User: The target is a bacterial thioredoxin domain-containing protein.

Target sequence: MAVIVTNDQTFKQLISENEKVVVKYYADWCGACKMFAPKYRRVSDEEQYKDIVFLDVNAEENPDARHAAGVDNLPFLAIFKNGQLIEGSASGKEEYLRKLLEKLQQA

Starting nanobody sequence: QVQLVESGGGLVQAGASLRLSCAASGSISSSEILTLGWYRQAPGKQRELVAAIRNIGGSTNYADSVKGRFTISRDRAKNMVYLQMNSLKPEDTAVYYCNFLYVRGREAGGSWGQGTQVTVSS

The two are predicted to dock like this:
Amino acid sequence: MAVIVTNDQTFKQLISENEKVVVKYYADWCGACKMFAPKYRRVSDEEQYKDIVFLDVNAEENPDARHAAGVDNLPFLAIFKNGQLIEGSASGKEEYLRKLLEKLQQA
Amino acid sequence: QVQLVESGGGLVQAGASLRLSCAASGSISSSEILTLGWYRQAPGKQRELVAAIRNIGGSTNYADSVKGRFTISRDRAKNMVYLQMNSLKPEDTAVYYCNFLYVRGREAGGSWGQGTQVTVSS
């Protein structure tokens, strides 16, 4: 599934209407975010994660979505299940992304 | 631009049924639609999700308060979504809104209808 860019107008609907959601928060000035983006996109295309919605949110432009996960540094990853935040942390590591996705599929 | 029009609301007695319909008009392809949904808002309350259906695959999600009584369905060829409401209760009284959530390119967007009133008297 392709990565979906969302904003404060659609964010809450996406997390509430879909059972399993992961969010990547970024900003245009963030070099680490740019380095991580291709890894995030590649993981999003894997068959094992076809039931997970992968979101991209510009944290600078979308304060409501940013506050929903408690974003404190970038890049930031968070998982939501049935609209509720399960876990989130600042990281640009593929290993952490995969740990979050595994946790999302267990719960 | 996508316009949504709800129909099928009305005043009914408790225990009755109603069927809501929502039609999309304007420039939208069925392949762009991610989910279709019904929300409701009672006076003094926040708008809440009632039911949603994935356009592709048809998996559904219902609020606990309506499970077993309400059924969401869609017609992909006509870009329509329906809500069959059985065993209606006064607590179901609200304005019901349909919503289409779509993805164009990689960006999410959504459209809302103007709403249809459902009133359930005891």

All structures and binding outcomes here are computed rather than measured.

Does changing the binder by V103F+A108M help or hurt?

Model: It hurts predicted binding badly. In the starting binder's CDR3, Val103 rests against the target's Ile4, while Ala108 sits against target Thr10 and forms a backbone hydrogen bond with target Val5. With both enlarged, no reliable binding arrangement emerges. Crowding is plausible, but neither change can be blamed alone.

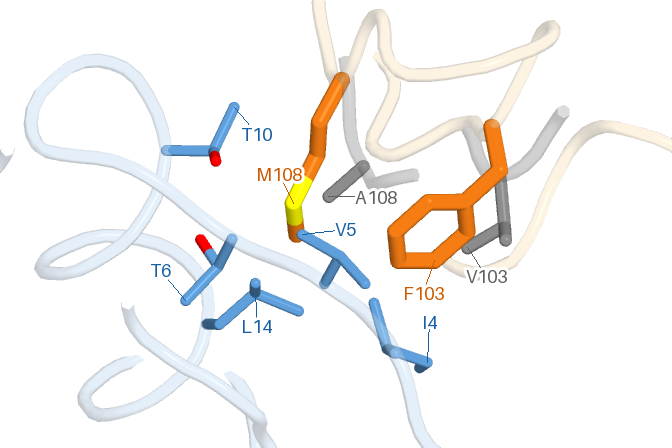
V103F+A108M laid onto the earlier design's pose, with old side chains in gray, new ones in orange, and target residues including Ile4, Val5 and Thr10 in blue. Here and below, any dashes link polar atoms that lie close in one sampled model; the discussion ignores those that don't recur across predictions.

User: Would you keep E107V+G109Y or drop it?

Model: Keep it; predicted binding improves, making this the best design so far. The binder's Glu107 lies against target Val5, which Val107 only grazes. Binder position 109 just brushes target Thr10 as either glycine or tyrosine. These contacts don't explain the gain or show which change supplies it. Both carry forward.

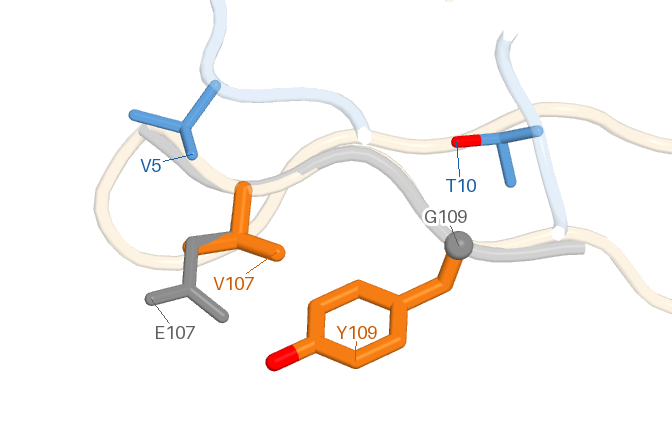
E107V+G109Y beside target Val5 and Thr10.

User: Does adding L101Q+V103Y tend to improve or spoil binding?

Model: It is predicted to spoil it severely. The binder's Leu101 nestles against the target's Thr10, Gln13 and Leu14, and its Val103 meets target Ile4. The changed binder cannot be placed with confidence. This is another failure involving an aromatic ring at 103, which suggests limited room there, though each comes with a second change.

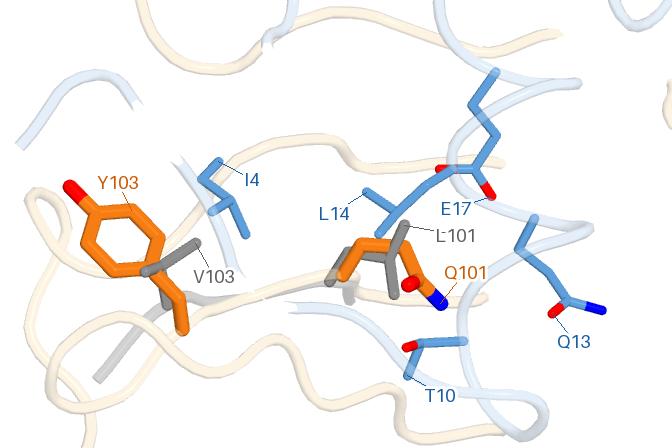
L101Q+V103Y with target Ile4, Thr10, Gln13 and Leu14.

User: Does N61Q+L101S help or hurt?

Model: Neither, in the predictions, so it isn't carried forward. In CDR2, Asn61 hydrogen-bonds to the backbone of target Ser16, whereas Gln61 reaches the backbone of target Asn18 and touches Glu19. Ser101 trades leucine's packing for a hydrogen bond to target Glu17. Elsewhere, binder Asn99 loses its bond to target Gln13. The gains and losses may cancel.

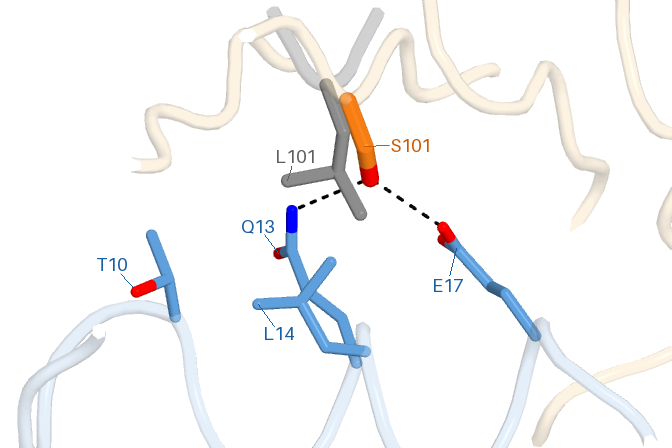
L101S with target Thr10, Gln13, Leu14 and Glu17.

User: Would you keep or drop R106H?

Model: Either way; modelled binding hardly shifts, and Arg106 stays. Arginine and histidine both hydrogen-bond through their backbone to the backbone of target Val5. That bond uses no side-chain atoms, which probably explains the tolerance.

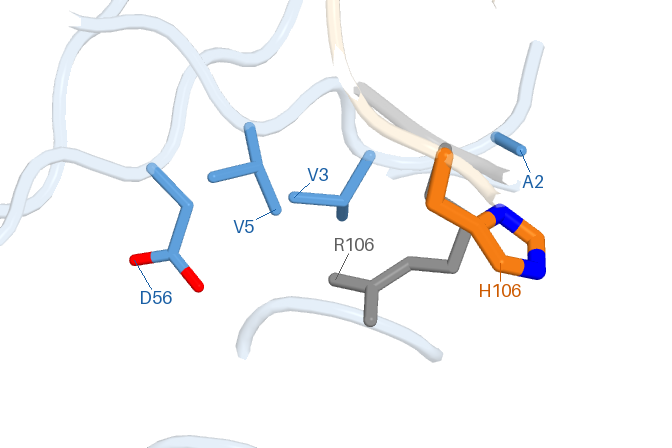
R106H with target Ala2, Val3, Val5 and Asp56.

User: Is V107G likely to improve binding or spoil it?

Model: It is expected to spoil it badly. Val107 only skims target Val5, and glycine likewise makes faint contact with target Ile4 and Val5. However, binder Arg54 loses its hydrogen bond to target Asn18, and binder Ala108 comes away from target Thr10. Glycine's flexibility may loosen the stretch of CDR3 that pairs with the target's backbone.

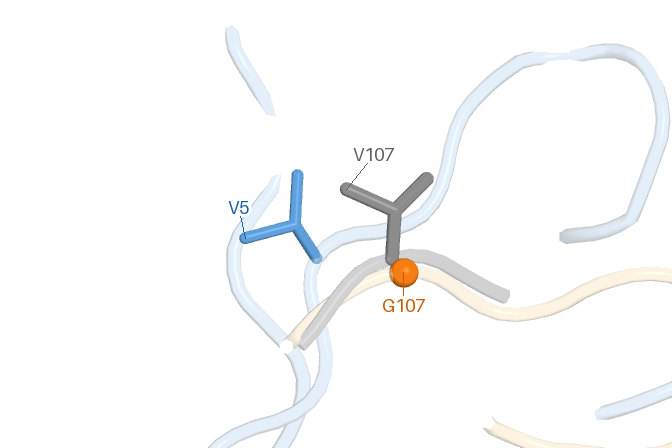
V107G beside target Val5.

User: Does N99Q help or hurt?

Model: It helps predicted binding and joins E107V+G109Y in the best design so far. The binder's Asn99 hydrogen-bonds to Gln13 on a target helix, whereas Gln99 lies against that residue without the bond. Glutamine carries the same amide on a chain one carbon longer and may fit more comfortably, though the contacts alone don't show why.

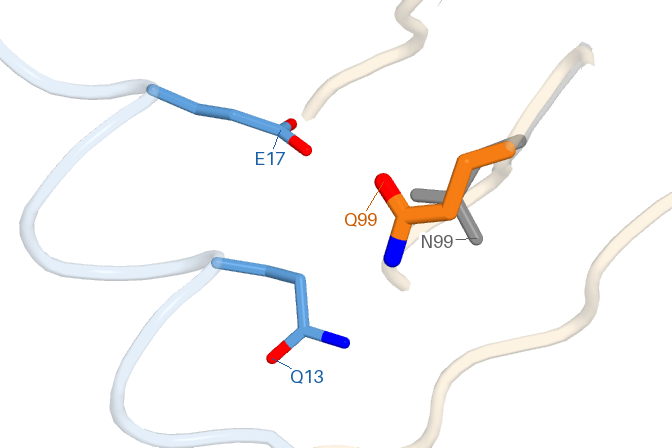
N99Q with target Gln13 and Glu17.

User: Would you keep T35S or drop it?

Model: Drop it; predicted binding suffers greatly. Threonine and serine at this CDR1 position both hydrogen-bond to target Glu17. With serine, though, the binder's framework loses contacts: Tyr39 no longer bonds to or rests against Glu17, and Leu49 leaves target Ser16. Threonine's methyl group may hold its hydroxyl in an orientation that suits these neighbors.

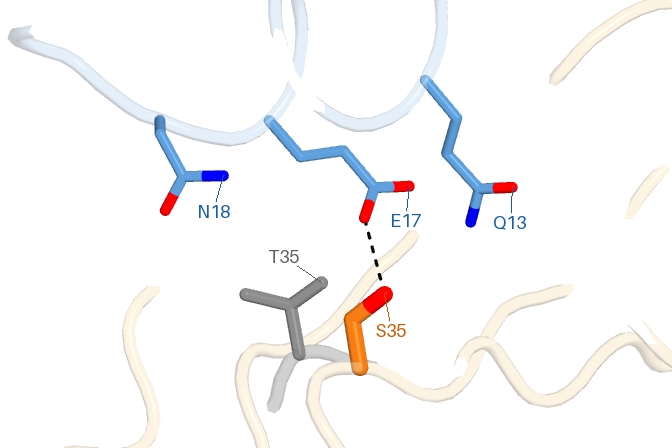
T35S with target Gln13, Glu17 and Asn18.

User: Does T35I tend to improve or spoil binding?

Model: It spoils modelled binding by a wide margin. Isoleucine is branched like threonine but has no hydroxyl, so the hydrogen bond to target Glu17 gives way to packing against Gln13 and Glu17. The binder's Arg54 and Asn61 gain bonds to Glu17, but its Tyr39 and Leu49 suffer the same losses as with serine. Branching alone appears insufficient.

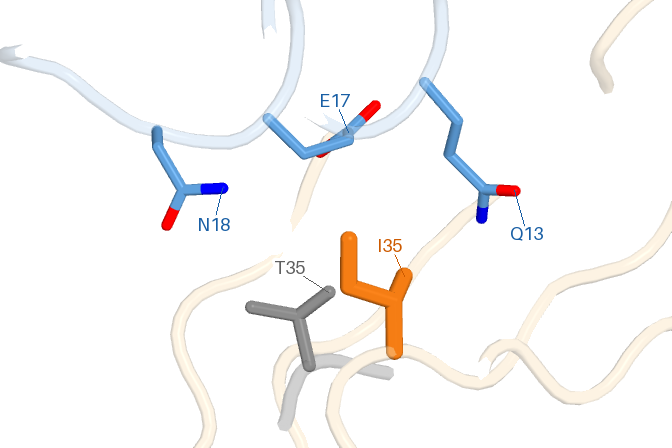
T35I near target Gln13, Glu17 and Asn18.

User: Does A52V+V107L help or hurt?

Model: It hurts a great deal, according to the prediction. Beforehand, Ala52 in CDR2 fits against target Glu17, and binder Val107 lightly touches target Val5. Afterward, there is no dependable model of the complex. Valine might crowd the glutamate, or leucine might reshape CDR3, but the pair doesn't separate those possibilities.

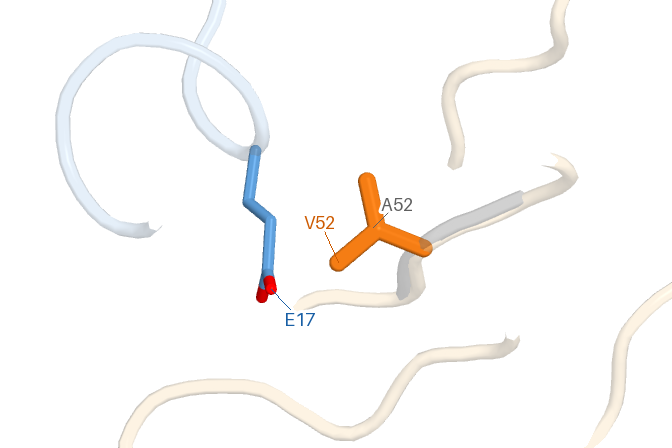
A52V laid onto the earlier design's pose beside target Glu17.

User: Is R106F one to keep or drop?

Model: Either way; computed binding is about level, so arginine remains. Phenylalanine preserves the backbone bond to target Val5, adds contact with target Ala2, and removes a positive charge near target Arg41. The last two sound favorable, yet bring no clear benefit.

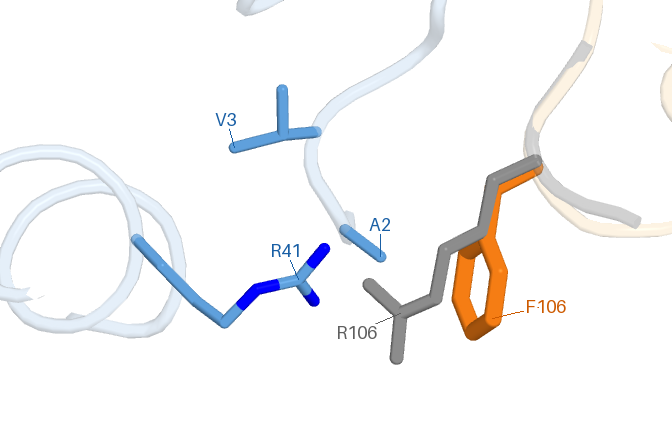
R106F with target Ala2, Val3 and Arg41.

User: Would T35Q improve binding or spoil it?

Model: It is predicted to spoil it heavily. Glutamine still hydrogen-bonds to target Glu17, and the binder's Tyr39 and Gln99 gain bonds to target Gln13. But binder Ala52 loses contact with Glu17, and binder Leu49 and Asn61 both let go of target Ser16. The longer side chain seems to make its bond at the cost of the surrounding fit.

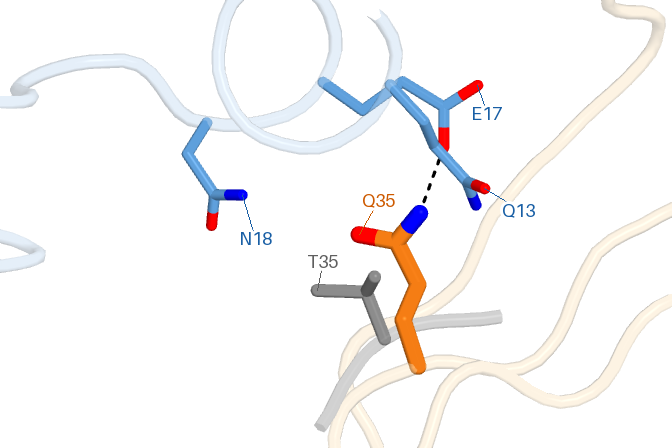
T35Q alongside target Gln13, Glu17 and Asn18.

User: Does V107T help or hurt?

Model: Neither; expected binding is much the same, and Val107 stays. Both residues make only glancing contact with target Val5. Both also branch at the beta carbon, which favors an extended backbone. Given the glycine result, shape may matter more here than hydrophobicity.

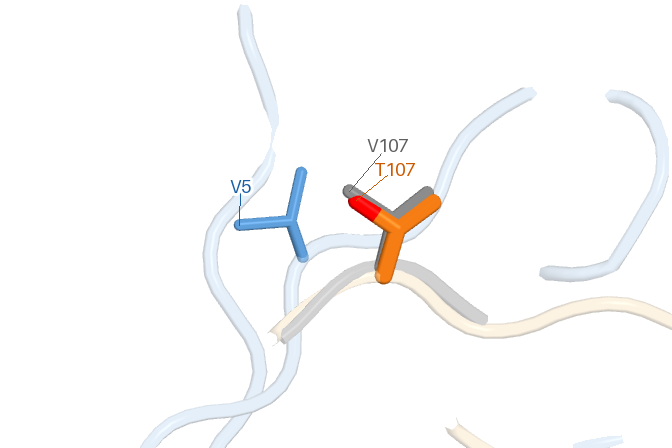
V107T beside target Val5.

User: Would you keep or drop T35D+G110I?

Model: Drop it; predicted binding falls sharply. Asp35 replaces a hydrogen bond to target Glu17 with a nearby negative charge, and binder Tyr39 again loses its hold on that glutamate. In CDR3, Ile110 settles against target Thr10, which glycine scarcely reaches. Repulsion is the likelier culprit given position 35's sensitivity, though the changes aren't tested separately.

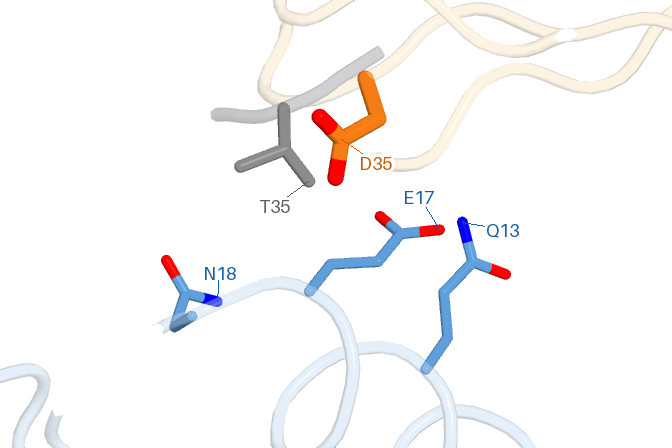
T35D with target Gln13, Glu17 and Asn18.

User: Does A108Y tend to improve or spoil binding?

Model: It spoils it drastically in the model. The binder's Ala108 pairs its backbone with target Val5 and tucks against target Thr10, while the tyrosine version finds no convincing placement. A large ring probably cannot fit where the backbones come so close. That also fits the earlier failure involving A108M.

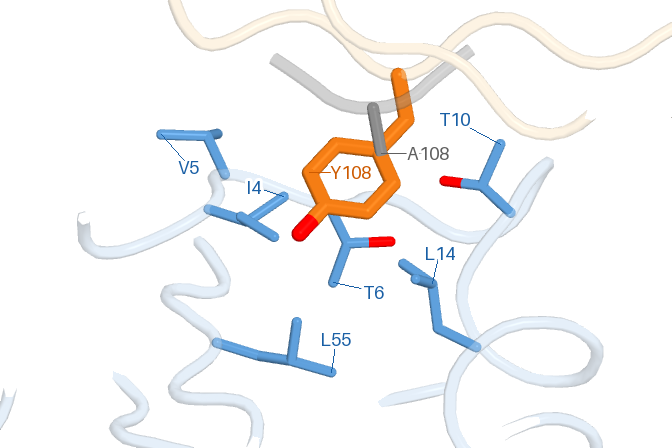
A108Y laid onto the earlier design's pose near target Ile4, Val5, Thr10 and Leu14.

User: Does R106L help or hurt?

Model: Neither, as far as the predictions go, so Arg106 is retained. Leucine maintains the backbone bond to target Val5 and removes the like charge near target Arg41. With histidine and phenylalanine also neutral, this position appears to contribute mainly through its backbone.

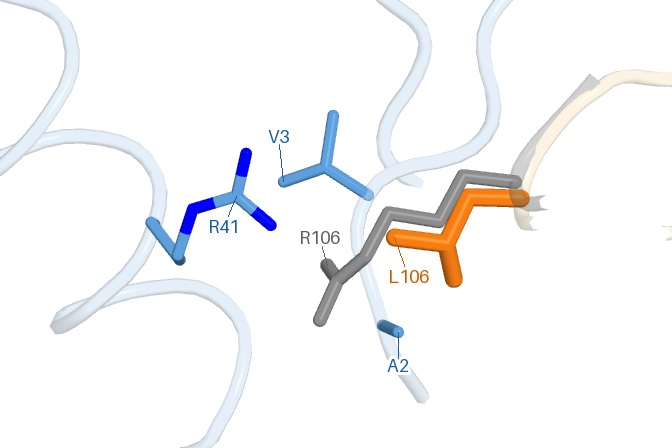
R106L with target Ala2, Val3 and Arg41.

User: Would you keep L34F or drop it?

Model: Keep it; modelled binding improves, and it becomes part of the best design so far. Leu34 in CDR1 hardly reaches the target's Met1, Ile4 and Leu14. Phenylalanine presses against them and against target Val53. The ring likely fills this hydrophobic patch well enough to outweigh some losses: binder Gln99 and Leu101 come away from target Gln13, and Leu101 also from target Thr10.

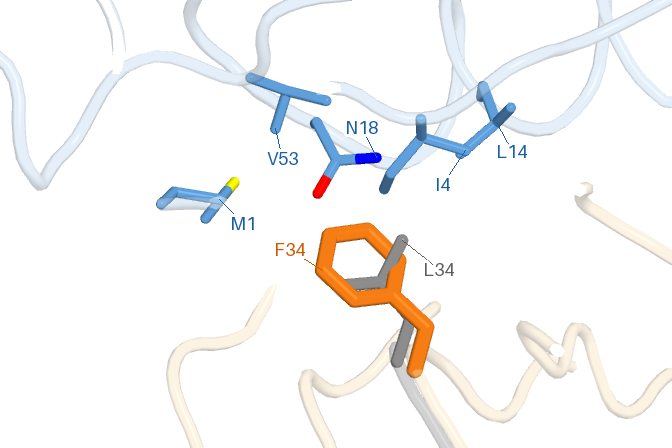
L34F with target Met1, Ile4, Leu14 and Val53.

User: Is R54S+N61K likely to improve or spoil binding?

Model: It is expected to weaken it. In CDR2, Ser54 preserves arginine's hydrogen bond to target Asn18. Lys61 retains asparagine's contacts with target Ser16 and Glu17 and adds a bond to target Asn82, while binder Ile56 gains packing against target Met1 and Asp51. These contacts don't account for the decline.

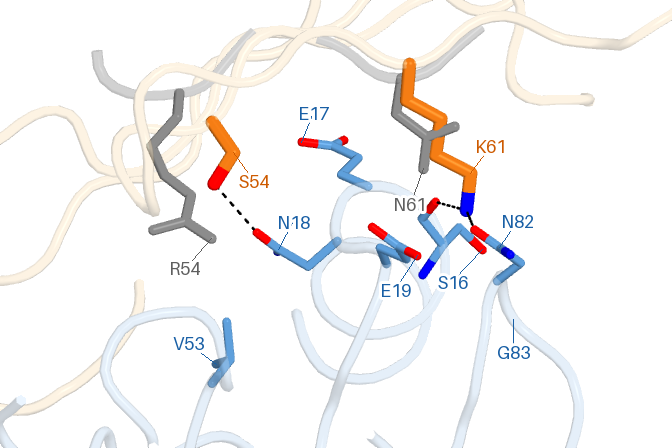
R54S+N61K with target Ser16, Glu17, Asn18 and Asn82.

User: Does A52L+N61D help or hurt?

Model: It hurts predicted binding severely. Leu52 touches target Glu17 as alanine does, but Asp61 loses asparagine's hold on target Ser16 and Glu17. Binder Thr35 also loses its bond to Glu17, and binder Leu49 leaves both residues, despite new contacts at target Gln13. Extra bulk, a negative charge near the glutamate, or both may be responsible.

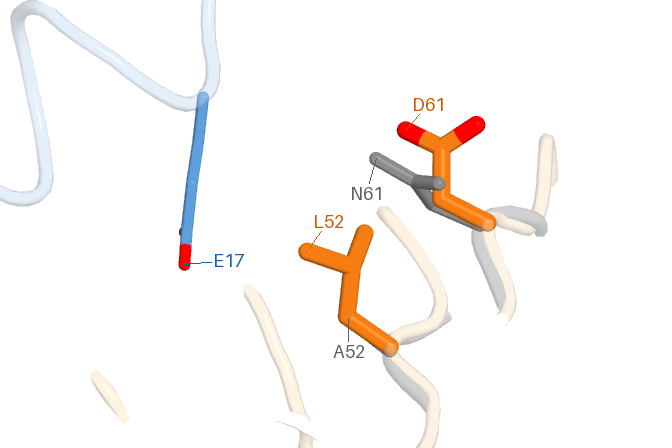
A52L+N61D near target Glu17, with the old binder laid onto the new pose.

User: Which design is best overall?

Model: The one carrying L34F+N99Q+E107V+G109Y. Its predicted binding is far better than the starting nanobody's, and its interface is modelled with confidence.

Final sequence: QVQLVESGGGLVQAGASLRLSCAASGSISSSEIFTLGWYRQAPGKQRELVAAIRNIGGSTNYADSVKGRFTISRDRAKNMVYLQMNSLKPEDTAVYYCQFLYVRGRVAYGSWGQGTQVTVSS

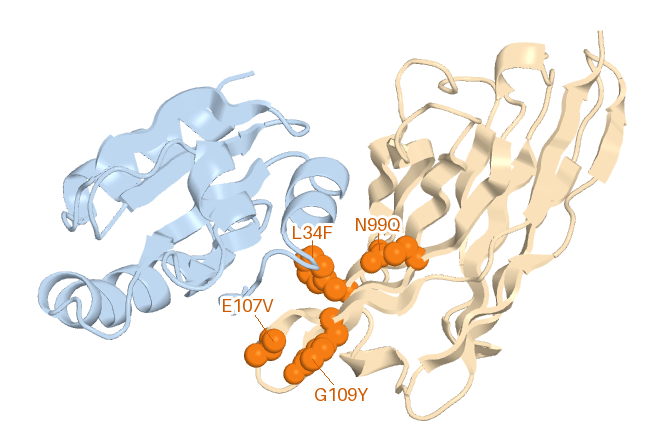
The whole final complex, with the target in pale blue, the binder in pale orange, and side chains that differ from the start as orange spheres.

User: What does this target want from a binder?

Model: The predictions favor a precise fit around the target's Glu17. The binder's Thr35 and Tyr39 hydrogen-bond to it, while Leu49, Ala52 and Asn61 surround it. On either side, binder Arg54 bonds to target Asn18 and binder Trp112 rests against target Gln13. Position 35 appears to need both threonine's hydroxyl and its compact, branched shape.

They also favor hydrophobic cover for the target's Met1, Ile4, Leu14 and Val53. The binder's Phe34 supplies an aromatic ring, supported by Val103 and Leu101, although serine at 101 is tolerated alongside N61Q.

In CDR3, they favor backbone pairing with target Val5 through binder positions 106 and 108. Position 106 accepts varied side chains, 107 suits valine or threonine, and 108 is best left as alanine. Glutamine is preferred to asparagine at 99, while Tyr109 is supported only together with Val107.

The predictions argue against replacing Thr35, putting glycine at 107 or adding bulk at 108. Larger residues at 52, aromatics at 103 and aspartate at 61 also look risky, though that evidence comes only from paired changes.